Interviewer: The target is a predicted transcriptional regulator from Corynebacterium, possibly just one domain of it: MLSSKDLPIYQRKADLFKGLAHPYRIRALEIIATNNEVSVGQITKEMDLEASHVSQHLKVLRKFGLVSSQREGLVVYYRLTYPEVADFLKVSRSLLKRMAGEDA

The starting nanobody, numbered sequentially along its chain, is: QVQLQESGGGLVQAGGSLRLSCVASGRTDNIEAIVWFRQAPGKERKFVAAISDDETEYAESVKGRFTISRDNAKNTVHLQMNSLKPEDTAVYYCHSRDARNGQKYWGKGTQVTVSS

This is the structural model for those sequences.
Amino acid sequence: MLSSKDLPIYQRKADLFKGLAHPYRIRALEIIATNNEVSVGQITKEMDLEASHVSQHLKVLRKFGLVSSQREGLVVYYRLTYPEVADFLKVSRSLLKRMAGEDA
Amino acid sequence: QVQLQESGGGLVQAGGSLRLSCVASGRTDNIEAIVWFRQAPGKERKFVAAISDDETEYAESVKGRFTISRDNAKNTVHLQMNSLKPEDTAVYYCHSRDARNGQKYWGKGTQVTVSS
Repeated sequence: MLSSKDLPIYQRKADLFKGLAHPYRIRALEIIATNNEVSVGQITKEMDLEASHVSQHLKVLRKFGLVSSQREGLVVYYRLTYPEVADFLKVSRSLLKRMAGEDA
Repeated sequence: QVQLQESGGGLVQAGGSLRLSCVASGRTDNIEAIVWFRQAPGKERKFVAAISDDETEYAESVKGRFTISRDNAKNTVHLQMNSLKPEDTAVYYCHSRDARNGQKYWGKGTQVTVSS
């Protein structure tokens, strides 16, 4: 009955950030953002984690709309759903540097 | 880059067999799988079979009739098509993607025509 515009924008923003809130998910997003479209096998190799662990985090990212996947036979490829996700990573890195005083 | 070249298509009577080959050349180190698709006239491309290392997957419509195999020493993938039916008539395409950047590679296709 209620439409998406009836939901508080703050809750929607919080849900977005929940999808981001894990070191392994941030690392996976960086790999995907850097490489455009990346197979799950390549992500697993770069992260040096068990495949099931990587797949679980990618599922969370997909559930929150941060990445999209495409299966082609035996291989699943991931891409950022929105390029703005890469901008979050850049801005957060810059902020953390400023908070630590590294720009001085 | 990667180039893919199909061969082995042709005309065959229903119940017959054909063996397709796909040769991959160029920078193939980031290719994790080779996939066969087919496209009947006026239809979308449809998945047929895929192979990666030792794993294979088949579309339900071809299970038990088609066998995909790989000759790693020659960067060649074969599709053995047995018990062919008129509905198997299509252009068959070999396809792969770079695992690191998603770059897509398609062969030019090979025509398979199965007469009744």

Designer: All structures and outcomes here are computed, and none has been checked by experiment.

Interviewer: What happens with tryptophan in place of the binder's Arg97, in CDR3?

Designer: The modelled interaction gets weaker. Arg97 forms salt bridges with the target's Glu37 and Glu72, hydrogen-bonds to Gln70 and lies against Tyr77. The variant cannot be placed reliably, but a neutral indole would give up both charge pairs.

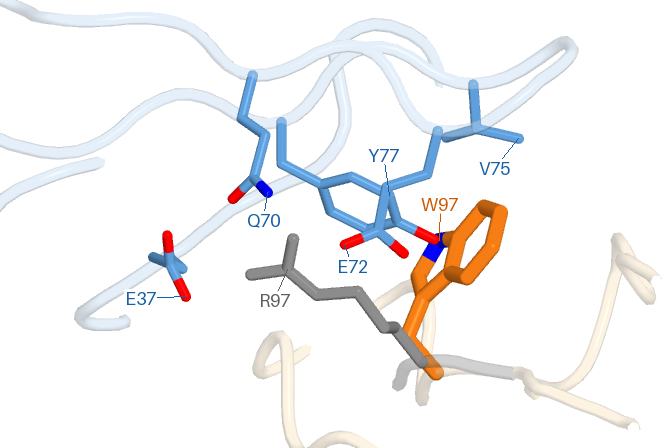
Tryptophan in place of Arg97, overlaid on the earlier pose near Glu37, Glu72 and Tyr77, with the old side chain gray, the new orange and the target blue. Dashes in these pictures mark polar contacts in a single prediction; the description keeps to bonds found in a majority of the models.

Interviewer: And glycine in place of Ser52 in CDR2, with leucine in place of Ala99 in CDR3?

Designer: Predicted affinity decreases. Ser52 only grazes the target's Leu74, while Ala99 pairs backbone to backbone with the target's Ser39. Leucine might crowd that pairing, or glycine loosen CDR2, but no dependable pose emerges.

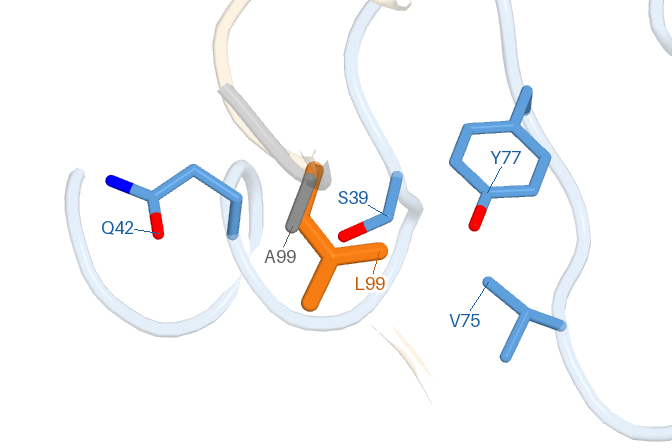
Leucine in place of Ala99, overlaid on the earlier pose near Ser39 and Gln42.

Interviewer: What about methionines in place of Ala50 in CDR2 and Arg100 in CDR3?

Designer: The pair underperforms in silico. Ala50 rests against the target's Leu74, perhaps with little room to grow, and Arg100 skims Asn35, Glu37, Val38 and Gln42. The new arrangement is uncertain, and either swap could be responsible.

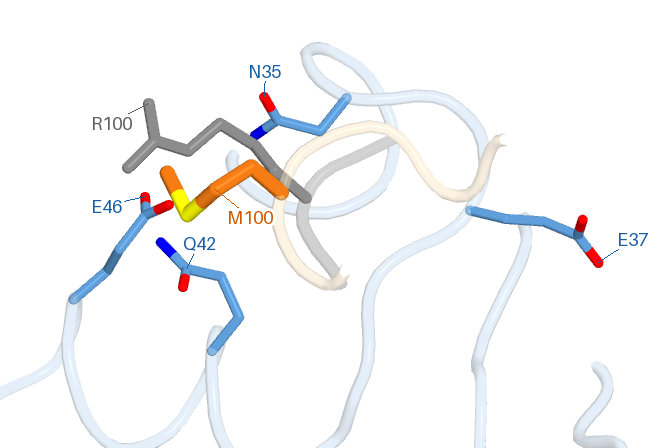
Methionine in place of Arg100, overlaid on the earlier pose near Asn35 and Gln42.

Interviewer: Tyrosine in place of Ile51, in CDR2?

Designer: That is predicted to be harmful. Ile51 hardly reaches the target's Leu74 and the variant's placement is unclear, so contacts don't explain it. This position usually faces a nanobody's core, where tyrosine may fit poorly.

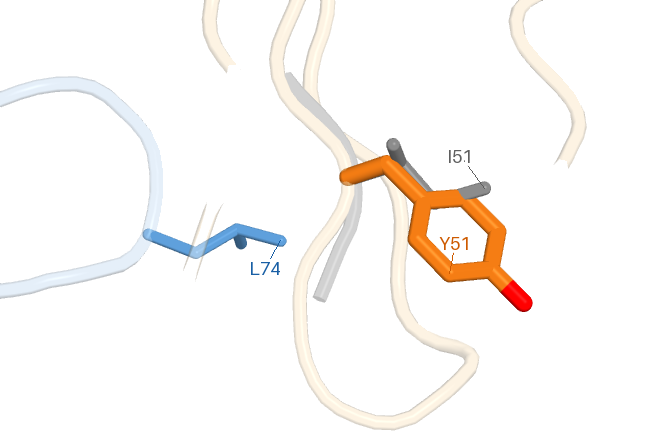
Tyrosine in place of Ile51, with the target's Leu74.

Interviewer: How does aspartate fare in place of the binder's Ser52?

Designer: It is predicted to impair binding, and leaves no trustworthy pose. Serine makes only a glancing contact with the target's Leu74. Since the design with glycine here also loses ground, serine may help shape the loop.

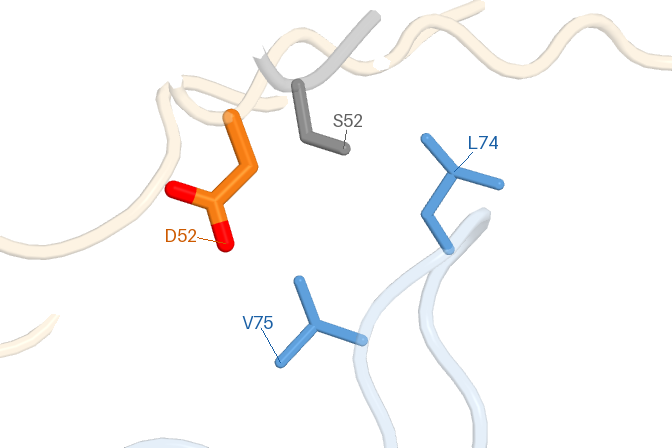
Aspartate in place of Ser52, near Leu74 and Val75.

Interviewer: Take lysine in place of Glu57 in CDR2, with methionine in place of Arg100.

Designer: The modelled interaction gets stronger, and this becomes the template. Lys57 keeps glutamate's contact with the target's Leu74, despite bringing a like charge near Arg71. Met100 settles against Asn35 and Gln42, helix residues that arginine only brushed. A flexible, uncharged chain may suit that surface, though the swaps share the credit.

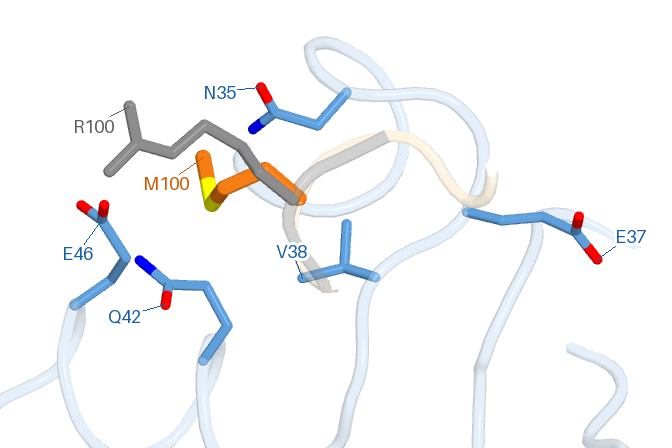
Methionine in place of Arg100, near Asn35, Gln42 and Glu46.

Interviewer: Glutamine in place of Arg97 and histidine in place of Asp98, both in CDR3?

Designer: Predicted affinity decreases sharply, with the binding mode unresolved. Asp98 has only marginal contact with the target's Glu37 and Tyr77. The likelier cause is losing Arg97's salt bridges to Glu37 and Glu72, which neutral glutamine cannot make.

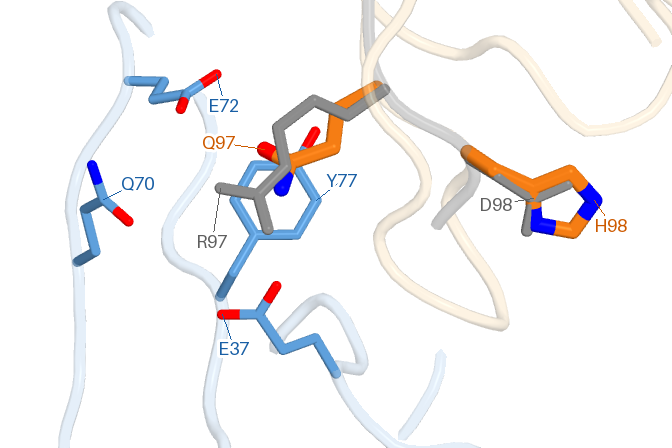
Glutamine and histidine in place of Arg97 and Asp98, overlaid on the earlier pose near Glu37 and Glu72.

Interviewer: And phenylalanine in place of His95, with valine in place of Asp98, in the same loop?

Designer: This design underperforms badly in silico and finds no convincing position. His95 hydrogen-bonds to the target's Glu72, which a phenyl ring cannot do. Valine may also disturb the loop, although Asp98 scarcely meets the target.

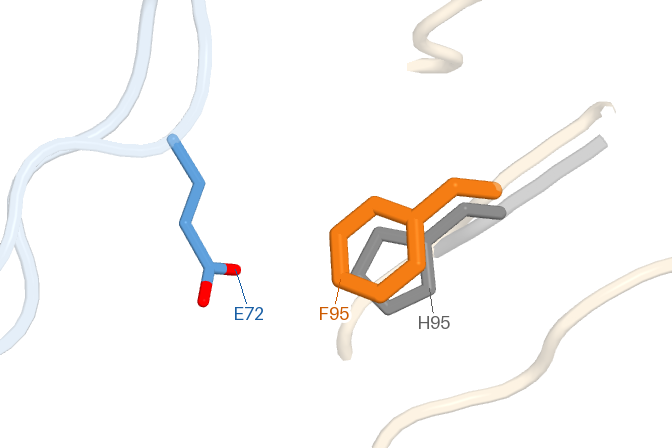
Phenylalanine in place of His95, with the target's Glu72.

Interviewer: What does phenylalanine do in place of the binder's Ser52?

Designer: The modelled interaction gets much weaker. A ring might seem a good partner for the target's Leu74, which serine just grazes, yet no reliable complex results. Small, charged and aromatic replacements all lose ground, suggesting a role for serine that contacts don't reveal.

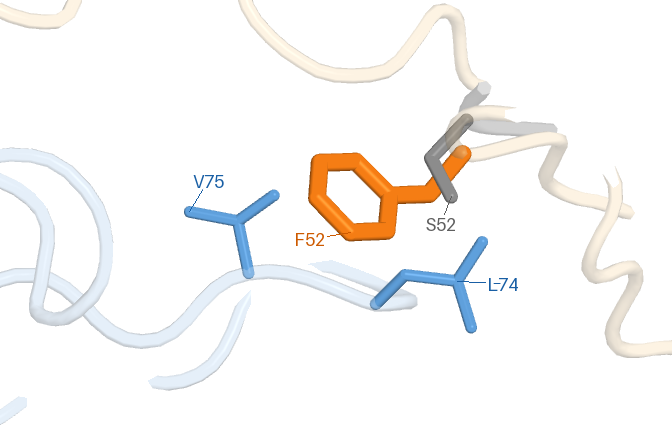
Phenylalanine in place of Ser52, overlaid on the earlier pose near Leu74 and Val75.

Interviewer: Serine in place of Gly102, in CDR3?

Designer: It is predicted to be very harmful. Gly102 makes a main-chain hydrogen bond with the backbone of the target's Glu37. The variant's pose is doubtful, but that pairing may need a shape or closeness that only glycine allows.

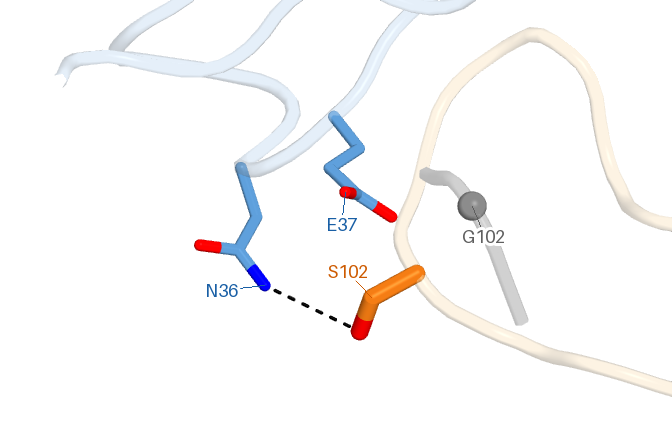
Serine in place of Gly102, near Asn36 and Glu37.

Interviewer: Next door, what about threonine in place of Asn101?

Designer: Predicted affinity increases, making this the template. Thr101 keeps the backbone pairing with the target's Glu37 and adds a hydrogen bond from its backbone to Asn36. The binder's Lys57 also comes to rest against Gly73. Threonine favors extended backbones, which may steady the pairing.

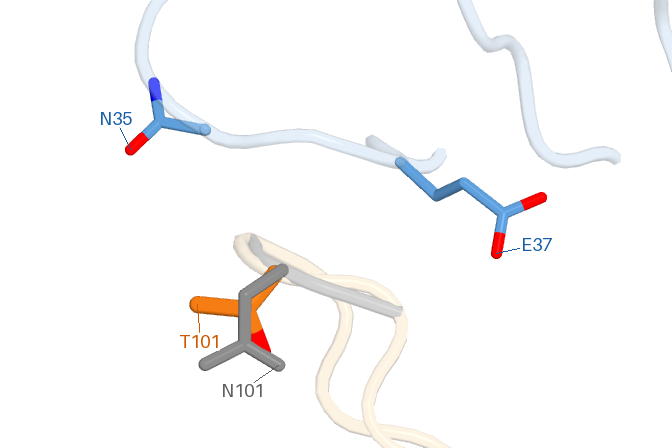
Threonine in place of Asn101, near Asn35 and Glu37.

Interviewer: Leucine in place of the binder's Lys57, with methionine in place of Arg97?

Designer: Together they are predicted to impair binding severely, and the docking becomes uncertain. Leucine cannot supply lysine's hydrogen bond to the backbone of the target's Gly73. Methionine has much of arginine's reach, but no charge for Glu37 and Glu72. Either loss could matter.

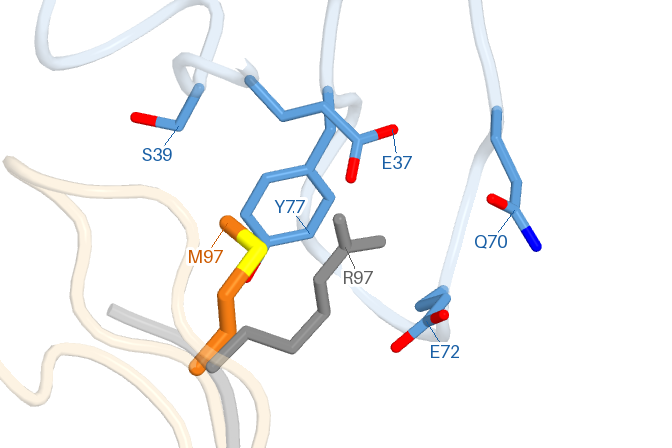
Methionine in place of Arg97, overlaid on the earlier pose near Glu37, Glu72 and Tyr77.

Interviewer: How about glutamine in place of Ala33 in CDR1, with serine in place of Ala99?

Designer: That outperforms the template by a wide margin in silico, and replaces it. Ala33 hardly reached the target's Val75, whereas Gln33 nestles against Leu74 and Val75 and hydrogen-bonds to the backbones of Glu72 and Leu74. Ser99 keeps the pairing with Ser39 and adds a hydrogen bond to Gln42. Both plausibly satisfy polar groups that alanine cannot. Meanwhile, Thr101 loses its bond to Asn36, and Arg97 its close packing with Glu72, though the salt bridge stays.

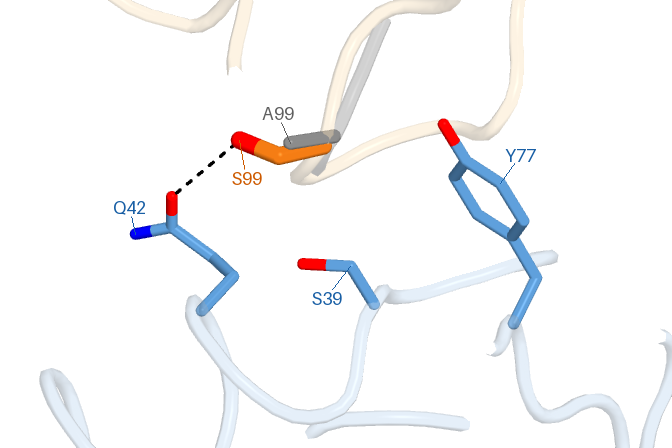
Serine in place of Ala99, near Ser39 and Gln42.

Interviewer: Suppose alanine goes back in place of Gln33, and arginine in place of Met100?

Designer: Predicted affinity decreases steeply. Ala33 gives up glutamine's hydrogen bonds and retains only a faint contact with the target's Val75. Arg100 still lies against Asn35 and Gln42, and forms a salt bridge with Glu46, which methionine simply leaned on. That points toward losing Gln33 as the main cost, without isolating it.

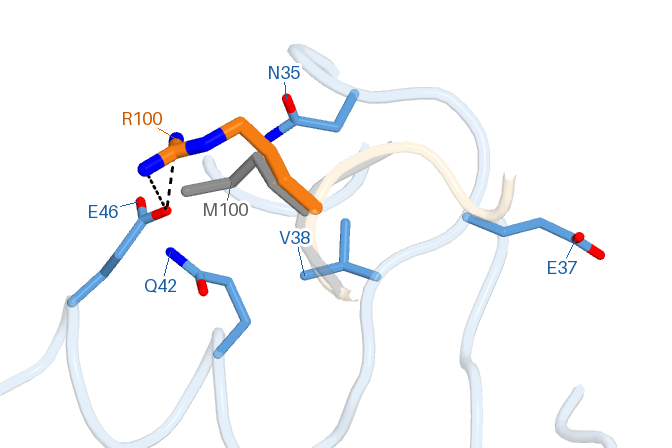
Arginine in place of Met100, near Asn35, Gln42 and Glu46.

Interviewer: Proline in place of the binder's Thr101?

Designer: The swap is predicted to be harmful. The backbone bond with the target's Glu37 survives, while the binder's Met100 trades contact with Glu46 for Val38, and Arg97 regains packing with Glu72. Proline may strain the loop, but these contacts don't clearly explain the decline.

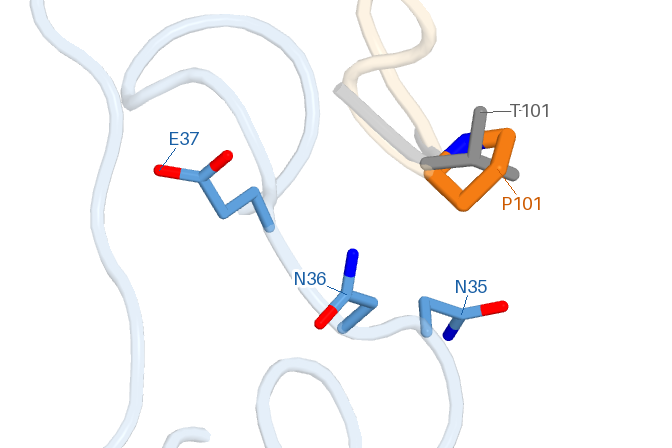
Proline in place of Thr101, near Asn35, Asn36 and Glu37.

Interviewer: And asparagine in place of Lys57, with arginine in place of Thr101?

Designer: The modelled interaction gets far weaker. The shorter Asn57 still meets the target's Leu74, but loses both the hydrogen bond and the packing with Gly73. Arg101 loses the backbone pairing with Glu37 and merely skims that loop. New contacts, from the binder's Phe37 to Glu72 and Ala50 to Gly73, apparently cannot compensate.

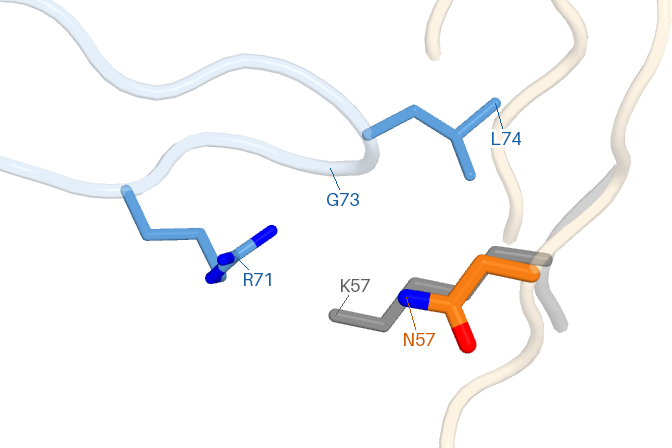
Asparagine in place of Lys57, near Arg71, Gly73 and Leu74.

Interviewer: What about phenylalanine in place of Gln33, with glycine in place of Thr56 in CDR2?

Designer: They underperform heavily in silico, with no credible placement. Phenylalanine cannot reproduce glutamine's hydrogen bonds to the target's Glu72 and Leu74 backbones. Thr56 only brushes Leu74, though glycine could loosen CDR2, so the cause remains open.

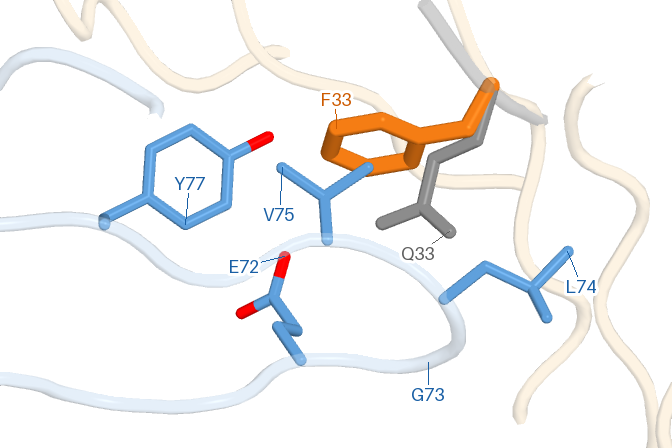
Phenylalanine in place of Gln33, overlaid on the earlier pose near Glu72, Leu74 and Val75.

Interviewer: Which design comes out best overall?

Designer: The template carrying Gln33, Lys57, Ser99, Met100 and Thr101, which is predicted to improve binding greatly over the start and has a confidently modelled interface: QVQLQESGGGLVQAGGSLRLSCVASGRTDNIEQIVWFRQAPGKERKFVAAISDDETKYAESVKGRFTISRDNAKNTVHLQMNSLKPEDTAVYYCHSRDSMTGQKYWGKGTQVTVSS

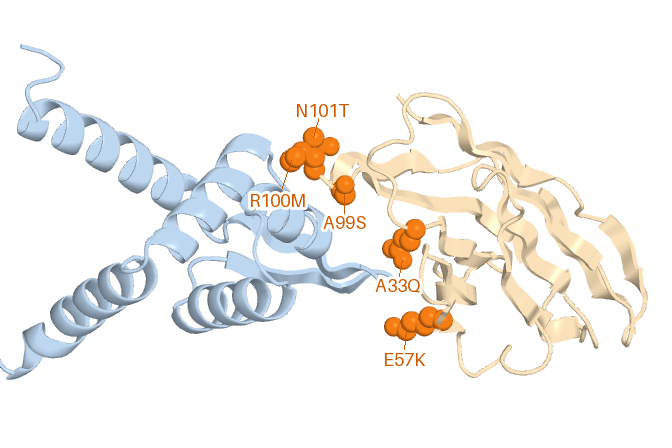
The whole complex, with the target pale blue, the binder pale orange and side chains differing from the start as orange spheres.

Interviewer: So what does this target want from a binder?

Designer: The predictions favor holding two patches. Along the target's Glu37 to Ser39 loop, they favor backbone pairing from CDR3, with a small polar serine at 99, threonine at 101 and glycine at 102. The binder's Glu32 adds a hydrogen bond to Ser39, and Met100 covers the neighboring helix residues.

At the target's Glu72 to Val75 turn, they favor long side chains with polar tips, Gln33 and Lys57, which both pack against it and bond to its backbone. The binder's Phe47, Ala50 and Glu55 surround Gly73 and Leu74. Between the patches, positively charged Arg97 bridges Glu37 and Glu72, with His95 also bonding to Glu72.

They disfavor replacing Ser52 or Gly102, tyrosine at 51, and proline at 101. Designs that neutralize 97, shorten 57, or put hydrophobic bulk at 33, 50, 95 or 99 also fare worse, although most of that evidence comes from paired swaps.